Interface mutations in a nanobody designed against a bacterial radical SAM protein

The starting design is a 122-residue nanobody (VHH) modelled against a largely helical surface of a bacterial radical SAM protein.

Target sequence: MLMKIKEILAKTILTKTAISSFDYCINPYVGCGHGCRYCYASFMKRFTGHLEPWGEFIDIKVNAPYLLRKQLKRAKPGTIALSTVTDPYQPVEKKYQLTRKCLEVLLEAQFSINLLTRSALCLRDIDLFKRFKKIEIGLSITTHDEEIKKIFEPYSPSIRTRINTLRALHQEKIPTYVFIGPMLPLDPKPMATMLDGLVDEVLIDRMNYPNKVASVYHKAKLDEYLEENYFHLAGMELKERFEEKGVSVSMVF

Starting nanobody sequence: QVQLVETGGGLVQPGGSLRLSCTASGFTFSDYNMYWVRQAPGKGLEWLSGITRGGRYSSYARSVKGRFTISRDNAKNTLYLQMNSLQPDDTAVYFCVKFERDKDSYKIKTYWGQGTQVTVSS

Structure prediction before any mutation:
């Protein structure tokens, strides 16, 4: 896959959000190098001028830390979602370090952070995470099955890598949660077992745009896993199993 | 091996109640979600209700929500369906169902009981 990477100057970086749990969002990148087959954020392509498919371009907002420092001078304290339409620790972050630089700026004013990623690169910034008074790191783990991961998330880290990342965050006592969203084909028993002892909070969501991925399910002979009953029954079983282990669970569907 | 045996069906007048039971053997009952499904004469299968392995959460088809209650007793390896306010269109064979996911093929294998007839007629 050819990835088009372009550096741009953004006009703003700190944006108020309608997401009820957060006051602001920050998206240092446009596009996402993970290229998940189901990506909700693909709607953002139409605002970019890109001809490339979602997952084949990334714009780098190189002035993001500078803009953030200016915008925070007038911003009320609050909770920041980092990020909402991109992965803050996608591969380009290794070179550009925009997420790290934005965190350094946010730390100066001690904003509350909710950060969601599927990448082990977040471990690079544990030194910063520990210095925030309020931070929560969410890790996207959508299935326990590596073969399912290969079908739906071919360019994302392995499930094993995500579990090792979660374990490392837990060992460093970083507040963490797991986002099982979208719920890809999974078996609730091994899924719950795999996360046992590694997390205190889990959020569960269904596949919300089934028509966009129906062909992927059909080609893999996974049609049963796109049925409404699957999401509800598997979600209820996951919730029951996690709660038996003392884990807080929210089903958002 | 896996055995699911339904009992408690019969003839009842409209507005009446019945309680179905399903006795399970050949597997660890408390490890599996359980389900009720019915088939009316000349019609396809209709999913009715499911309950989690521990019994904490349950769901219902719109057609039976508020009238039917699923429950389980894991100590007795028994699944129940309490059916209230029965109407003639509830007439069907009722089945206790267990699903199992095959680790290697991702196929979901379904185990059925023999069924119990429920007839609602004046």
């Amino acid at each position: 896959m050819l990835m088009k990477i372009k550096e741009i100057l953004a006009k703003t970086i700190l944006t108020k959000t309608a997401i009820s749990s957060f006051d602001y969002c920050i998206n240092p990148y446009v596009g996402c190098g993970h290229g998940c087959r189901y990506c909700y954020a693909s709607f953002m392509k139409r605002f970019t001028g890109h001809l490339e498919p979602w997952g084949e371009f990334i714009d780098i907002k190189v002035n993001a830390p500078y803009l953030l420092r200016k915008q925070l001078k007038r911003a009320k304290p609050g909770t920041i979602a980092l990020s909402t339409v991109t992965d803050p620790y996608q591969p380009v972050e290794k070179k550009y370090q925009l997420t790290r630089k934005c965190l350094e700026v946010l730390l100066e004013a001690q904003f509350s952070i909710n950060l969601l990623t599927r990448s082990a690169l977040c471990l690079r910034d544990i030194d910063l995470f520990k210095r925030f008074k309020k931070i929560e790191i969410g890790l996207s783990i959508t299935t326990h099955d590596e073969e399912i991961k290969k079908i739906f998330e071919p360019y994302s880290p392995s499930i094993r890598t995500r579990i090792n990342t979660l374990r490392a965050l837990h060992q460093e006592k970083i507040p963490t949660y797991v986002f099982i969203g979208p719920m890809l084909p999974l078996d609730p028993k091994p899924m719950a077992t795999m996360l046992d002892g590694l997390v205190d909070e889990v959020l569960i969501d269904r596949m919300n745009y089934p028509n966009k991925v129906a062909s992927v399910y059909h080609k893999a002979k996974l049609d049963e896993y796109l049925e409404e009953n699957y999401f509800h029954l598997a979600g209820m079983e996951l919730k029951e199993r996690f709660e038996e282990k003392g884990v807080s669970v929210s089903m958002v569907f | 091996q896996v055995q699911l045996v339904e009992t408690g069906g019969g003839l009842v007048q409209p507005g009446g109640s019945l309680r179905l039971s399903c006795t399970a053997s050949g597997f660890t009952f408390s490890d599996y979600n359980m389900y009720w499904v019915r088939q009316a004469p000349g019609k396809g299968l209709e999913w009715l209700s499911g309950i989690t392995r521990g019994g904490r959460y349950s769901s219902y088809a719109r057609s039976v929500k508020g009238r039917f209650t699923i429950s389980r007793d894991n100590a007795k390896n028994t699944l129940y369906l309490q059916m209230n306010s029965l109407q003639p269109d509830d007439t069907a064979v009722y089945f206790c169902v267990k699903f199992e996911r095959d680790k290697d093929s991702y196929k979901i294998k379904t185990y059925w009981g023999q069924g119990t007839q429920v007839t609602v007629s004046s």

Residues are numbered sequentially along each chain, without an antibody numbering scheme. The nanobody's CDR2 lies along the target helix bearing Met236, Glu240, Glu243 and Glu244, while CDR1 meets the neighboring Leu233 and Glu237. Framework residue Trp47 rests on target Asn229, and CDR3 reaches a second patch around target Asp145, Ile148, Asp187 and Tyr225. All structures and binding effects described here are computed rather than measured.

(1) R53K+K103Y alters nanobody Arg53, which forms a salt bridge with target Glu244 but lies against the like-charged Arg241, and Lys103, which has no stable target contact. This variant is predicted to lose much of its affinity relative to the starting design. It cannot be placed reliably on the target, so neither the responsible mutation nor the cause can be identified. The starting design is retained.

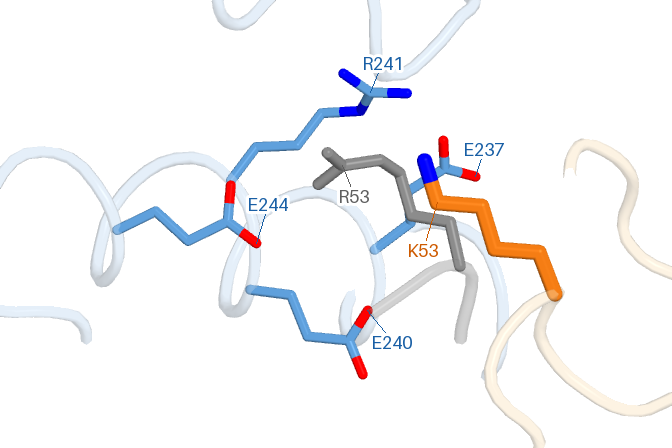
R53K near target Glu240, Arg241 and Glu244, with the old side chain in gray, the new one in orange and target residues in blue. Only one of the repeated predictions is pictured each time, with dashes for its possible hydrogen bonds; the text follows the consensus of the predictions, so the two can differ.

(2) Y106N replaces a CDR3 tyrosine that hydrogen-bonds to target Asp145, lies against Asp145, Ile148 and Leu222, and bonds through its backbone to Tyr225. Incorporating it is not expected to alter affinity appreciably. Asn106 keeps only the backbone hydrogen bond, which suggests that the tyrosine side chain brings little net benefit despite its contacts. The mutation is not carried forward.

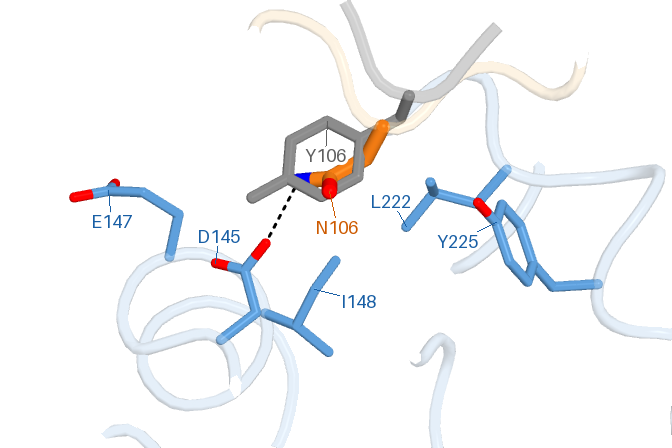
Y106N beside target Asp145, Ile148, Leu222 and Tyr225.

(3) Y57E changes a CDR2 tyrosine that lies across target Met236, Lys239 and Glu240 and hydrogen-bonds to Glu243. For this mutant, predicted binding is far lower, and the starting design stands. No reliable binding geometry emerges. A plausible cause is that the mutation removes a broad packing surface while bringing negative charge toward two target glutamates.

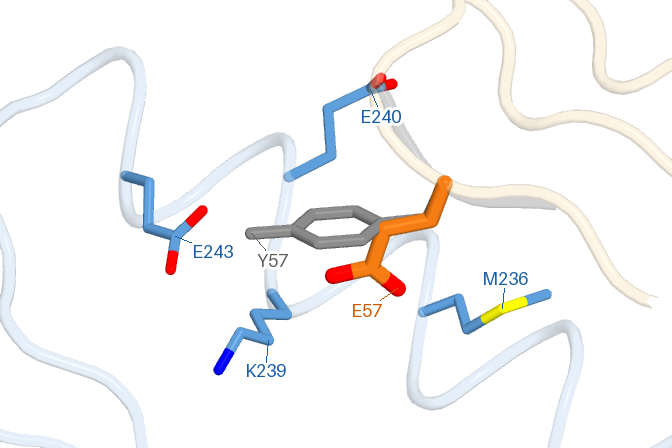
Y57E laid onto the earlier design's pose, with target Met236, Lys239, Glu240 and Glu243.

(4) N33R replaces the CDR1 asparagine that touches and hydrogen-bonds to target Glu237. The N33R variant loses a great deal of predicted affinity and is set aside. Its position on the target is uncertain. Although arginine could in principle pair with the glutamate, its long side chain may not fit where the compact asparagine sits.

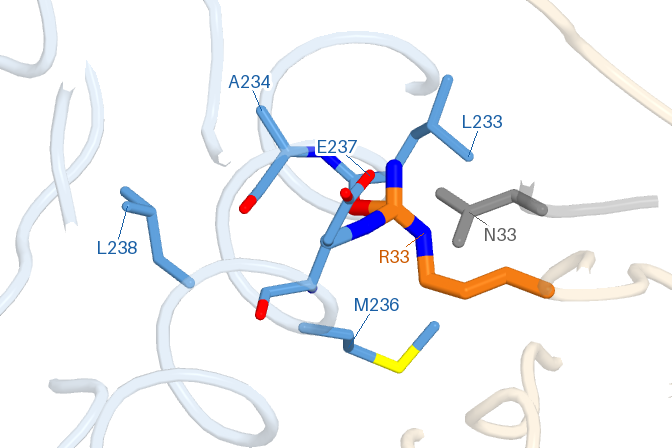
N33R among target Leu233, Met236 and Glu237.

(5) Y106L returns to the CDR3 tyrosine that contacts target Asp145, Ile148, Leu222 and Tyr225. Incorporating leucine is predicted to boost affinity, and this mutant becomes the best design so far. Leu106 gives up the hydrogen bond to Asp145, keeps the backbone bond to Tyr225, and nestles among target Asp145, Ile148, Pro185, Leu186 and Tyr225. A branched aliphatic side chain probably fits this partly nonpolar patch better than either the larger tyrosine or the polar asparagine.

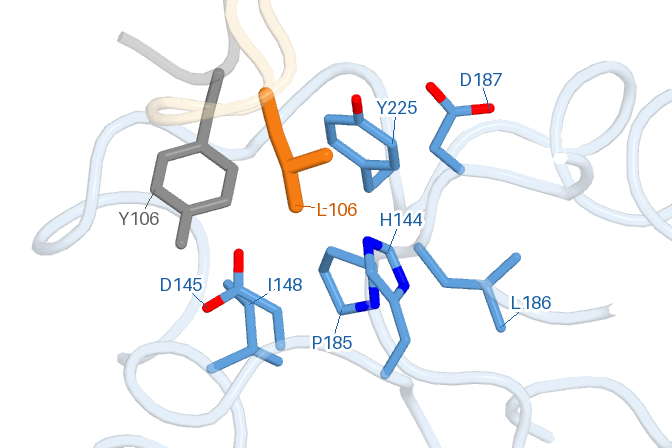
Y106L with target Asp145, Ile148, Pro185, Leu186 and Tyr225.

(6) R53H+R101H replaces two nanobody arginines. Arg53 pairs with target Glu244 while pressing against Arg241, and Arg101 touches target Asp187 and hydrogen-bonds to Tyr225. For this pair, computed binding is higher, and both mutations join Y106L in the best design so far. His53 rests against target Glu240 and Arg241, while His101 preserves the arginine's contacts and adds packing against Tyr225. Elsewhere, nanobody Asp31 gains a salt bridge to target Lys189 and a backbone hydrogen bond to Arg241, although Leu106 loses touch with target Leu186. A mostly neutral histidine may relieve repulsion near Arg241 and let CDR1 settle closer, but the contributions of the two mutations cannot be separated.

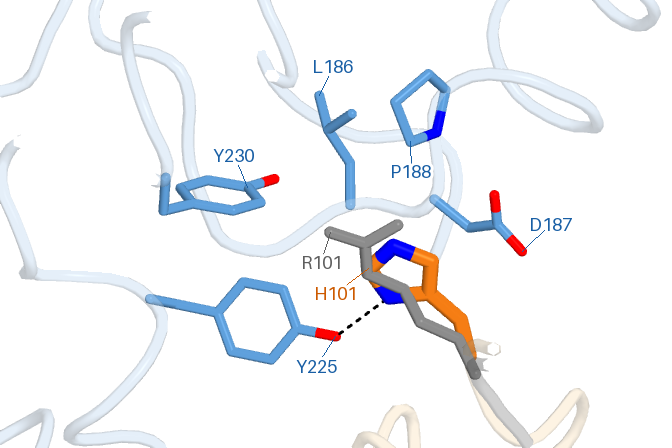
R101H near target Leu186, Asp187 and Tyr225.

(7) H101Y+L106G changes two CDR3 residues: His101, which contacts target Asp187 and Tyr225, and Leu106, which contacts target Asp145, Ile148, Pro185 and Tyr225. The variant is predicted to lose affinity sharply and is not kept. Tyr101 touches Asp187 but lacks the hydrogen bond to Tyr225, and Gly106 only grazes Leu222 and Tyr225. In this background, the loss may reflect both positions giving up their hydrogen bonds to Tyr225.

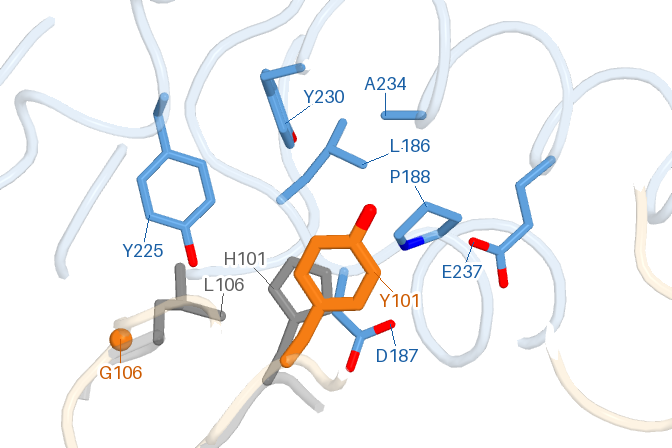
H101Y+L106G with target Leu186, Asp187, Tyr225 and Tyr230.

(8) H53N+H101M exchanges nanobody His53, which lies against target Glu240 and Arg241, and His101, which meets target Asp187 and hydrogen-bonds to Tyr225. Incorporating both mutations is expected to reduce affinity severely, so the histidines stay. The mutant yields no dependable model of the complex. Methionine cannot reproduce histidine's hydrogen bonding and neither replacement offers a ring for packing, but which change matters is unresolved.

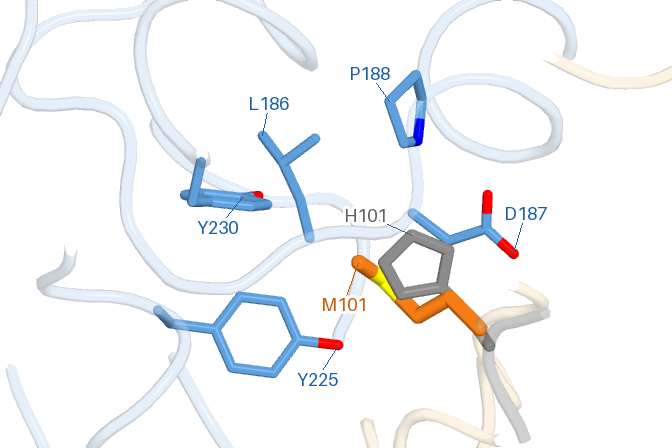
H101M laid onto the earlier design's pose, with target Leu186, Asp187 and Tyr225.

(9) R56Y+S58I alters CDR2, where Arg56 forms a salt bridge with target Glu243 and meets Glu240 through packing and a backbone hydrogen bond, and Ser58 only brushes target Met236. For this mutant, modelled binding is much lower, and neither mutation is kept. Tyr56 preserves the contacts with Glu240 but loses the salt bridge, while Ile58 remains at the margin of Met236. Removing a positive charge beside this acidic stretch is a likely cause, although an effect of isoleucine on the loop cannot be excluded.

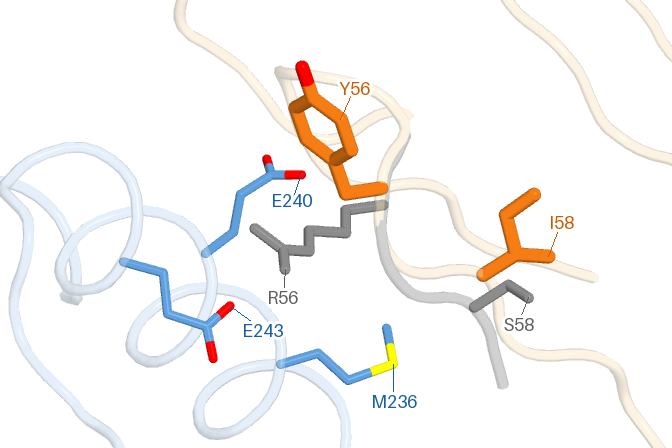
R56Y+S58I alongside target Met236, Glu240 and Glu243.

(10) N33V replaces the CDR1 asparagine that sits against target Glu237 and hydrogen-bonds to it. The N33V variant gains predicted affinity and becomes the best design so far. Val33 still touches Glu237, without the hydrogen bond. Nanobody Thr52 now also contacts that glutamate, and His53 hydrogen-bonds to it through both backbone and side chain. A compact nonpolar residue seems to let CDR2 take over the polar contacts with Glu237, and a need for small size would also fit the result for N33R.

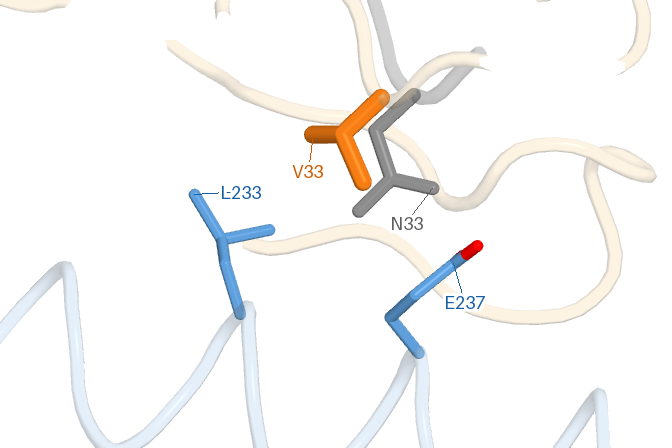
N33V next to target Leu233 and Glu237.

(11) Y57E is now made in the design carrying Val33, where nanobody Tyr57 spans target Met236, Lys239, Glu240 and Glu243 and hydrogen-bonds to Glu243. Incorporating it is again predicted to reduce affinity greatly, and Tyr57 is retained. Glu57 touches only Met236. Nanobody Arg56 gains a salt bridge and a hydrogen bond with target Glu240, but these evidently do not compensate. As in mutant 3, lost ring packing and charge repulsion are the likely causes.

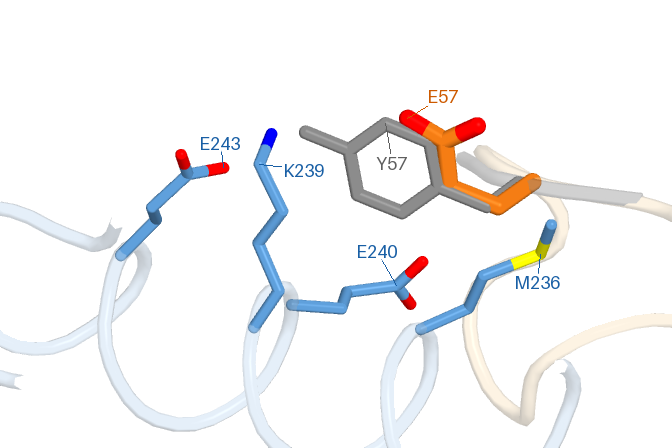
Y57E with target Met236, Lys239, Glu240 and Glu243.

(12) L106I swaps nanobody Leu106 for its isomer. In the best design so far, the leucine lies against target His144, Asp145 and Ile148 and bonds through its backbone to Tyr225. For L106I, predicted binding is steady, and leucine stays. Ile106 trades His144 for Pro185 and Leu186 while keeping the other contacts, and nanobody His101 gains a hydrogen bond to the backbone of target Leu186. The patch appears to accept either branched shape.

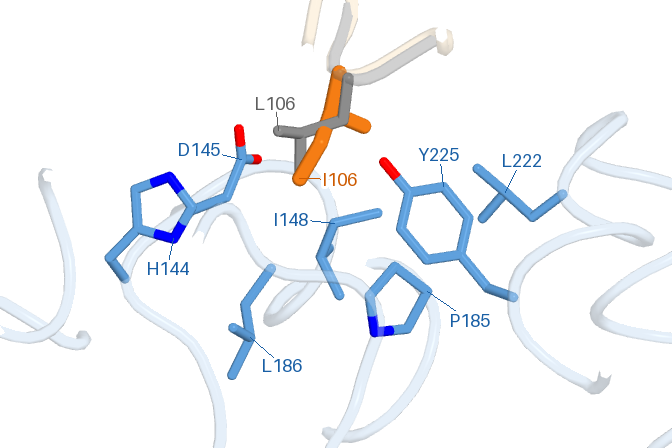
L106I among target His144, Asp145, Ile148, Pro185, Leu186 and Tyr225.

(13) Y35F removes the hydroxyl from a CDR1 tyrosine that rests on target Leu233. The Y35F variant is predicted to keep its affinity and is not carried forward. Phe35 makes the same contact, suggesting that the hydroxyl adds little against this nonpolar side chain.

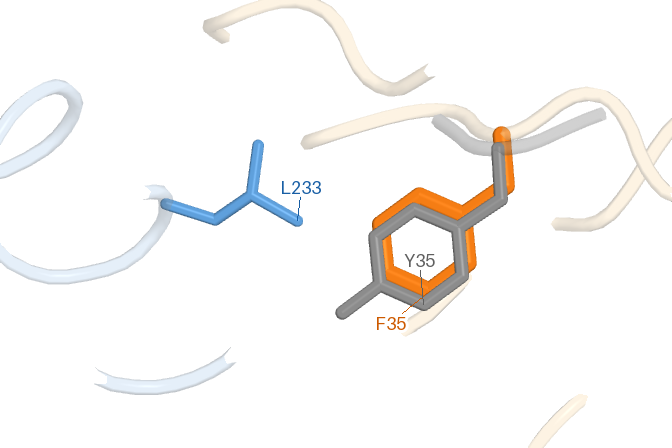
Y35F beside target Leu233.

(14) K107R changes a CDR3 lysine that only skims target Ala220 and Lys221. Incorporating arginine is expected to leave affinity about the same, so the best design so far is unchanged. Arg107 lies against Lys221, which also brings two positive charges together. The added contact and the repulsion may cancel, or this peripheral position may simply matter little.

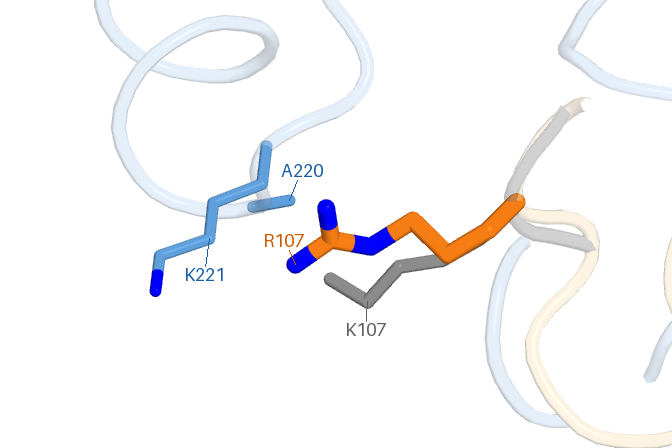
K107R near target Ala220 and Lys221.

(15) H101Y+L106G is repeated, now with Val33 present. Here nanobody His101 contacts target Asp187 and Tyr225, and Leu106 contacts target His144, Asp145, Ile148 and Tyr225. For this pair, computed binding holds roughly steady, and the mutations are not adopted. Tyr101 lies against Leu186, Asp187 and Tyr225, and Gly106 keeps the backbone hydrogen bond to Tyr225, although nanobody His53 loses a hydrogen bond to target Glu240. This mutant differs from mutant 7 only by N33V, so the valine may stabilize the overall pose enough for CDR3 to stay on Tyr225 without the leucine side chain.

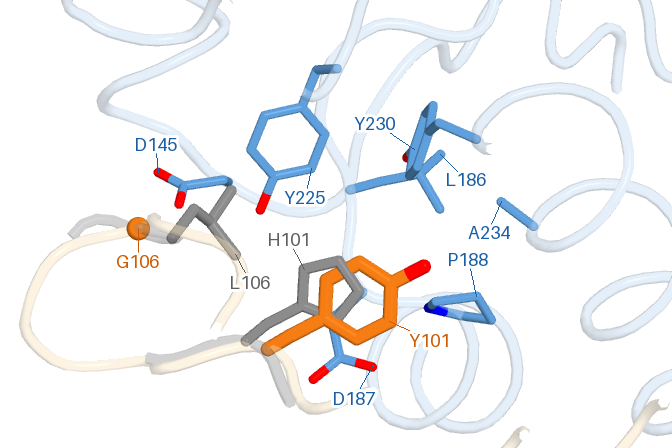
H101Y+L106G with target Asp145, Leu186, Asp187 and Tyr225.

(16) Y35W+G55H enlarges nanobody Tyr35, which rests on target Leu233, and Gly55, which scarcely reaches target Glu240. The variant keeps about the same predicted affinity and does not replace the best design so far. Trp35 makes only glancing contact with Leu233, whereas His55 forms a backbone hydrogen bond to Glu240. Both mutations may be neutral, or a small loss may offset a small gain.

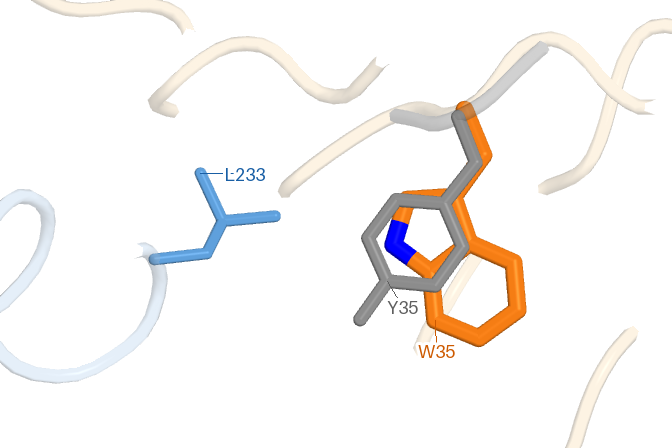
Y35W beside target Leu233.

(17) G54K adds a side chain to a CDR2 glycine whose backbone hydrogen-bonds to target Glu240. Incorporating it is predicted to reduce affinity, and Gly54 is retained. Lys54 keeps that bond and forms a salt bridge with target Glu244, while nanobody His53 gains a backbone hydrogen bond to Glu240. These contacts do not explain the loss. One possibility is that the turn favors a backbone conformation more accessible to glycine.

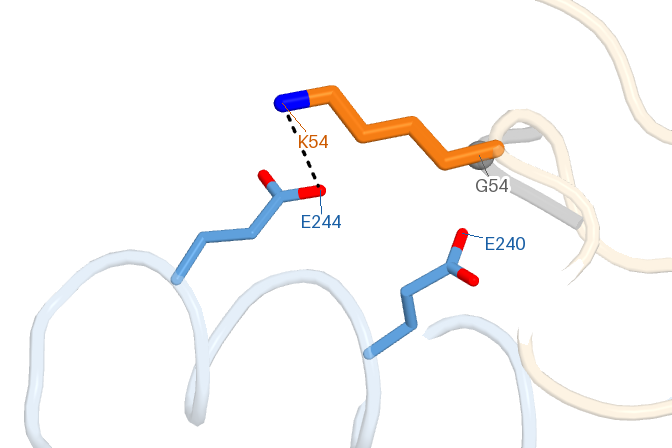
G54K near target Glu240 and Glu244.

The best design overall is mutant 10, which carries N33V+R53H+R101H+Y106L. Its interface is modelled with confidence, and its predicted binding is far stronger than that of the starting design.

Final nanobody sequence: QVQLVETGGGLVQPGGSLRLSCTASGFTFSDYVMYWVRQAPGKGLEWLSGITHGGRYSSYARSVKGRFTISRDNAKNTLYLQMNSLQPDDTAVYFCVKFEHDKDSLKIKTYWGQGTQVTVSS

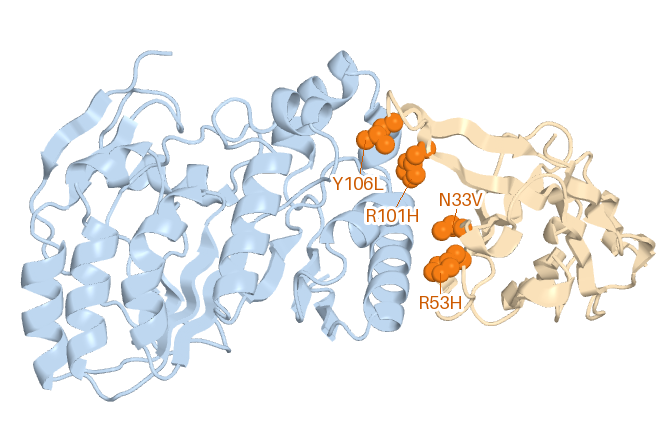
The final complex, with the target in pale blue, the nanobody in pale orange and the side chains that differ from the start as orange spheres.

The predictions favor a binder that covers the target helix from Leu233 to Glu244 with CDR1 and CDR2 while CDR3 holds target Tyr225. In CDR2, they favor tyrosine at position 57 across target Met236, Lys239 and Glu240, arginine at 56 paired with Glu243, and glycine at 54 with its backbone bonded to Glu240. Histidine suits position 53, where it can hydrogen-bond to the target's glutamates without placing a full positive charge beside Arg241. In CDR1, a compact valine is preferred at 33, Asp31 pairs with target Lys189, and either tyrosine or phenylalanine serves at 35. In CDR3, histidine at 101 engages target Asp187 and Tyr225, and leucine or isoleucine at 106 fits beside Ile148 while bonding through its backbone to Tyr225. The preferences at 53, 56 and 101 rest only on paired mutations.

The predictions disfavor glutamate at binder position 57, arginine at 33, lysine at 54, and CDR3 changes that release target Tyr225. Although the target surface is rich in acidic residues, adding positive charge is no dependable route to higher predicted affinity, and side-chain size and fit appear to matter at least as much.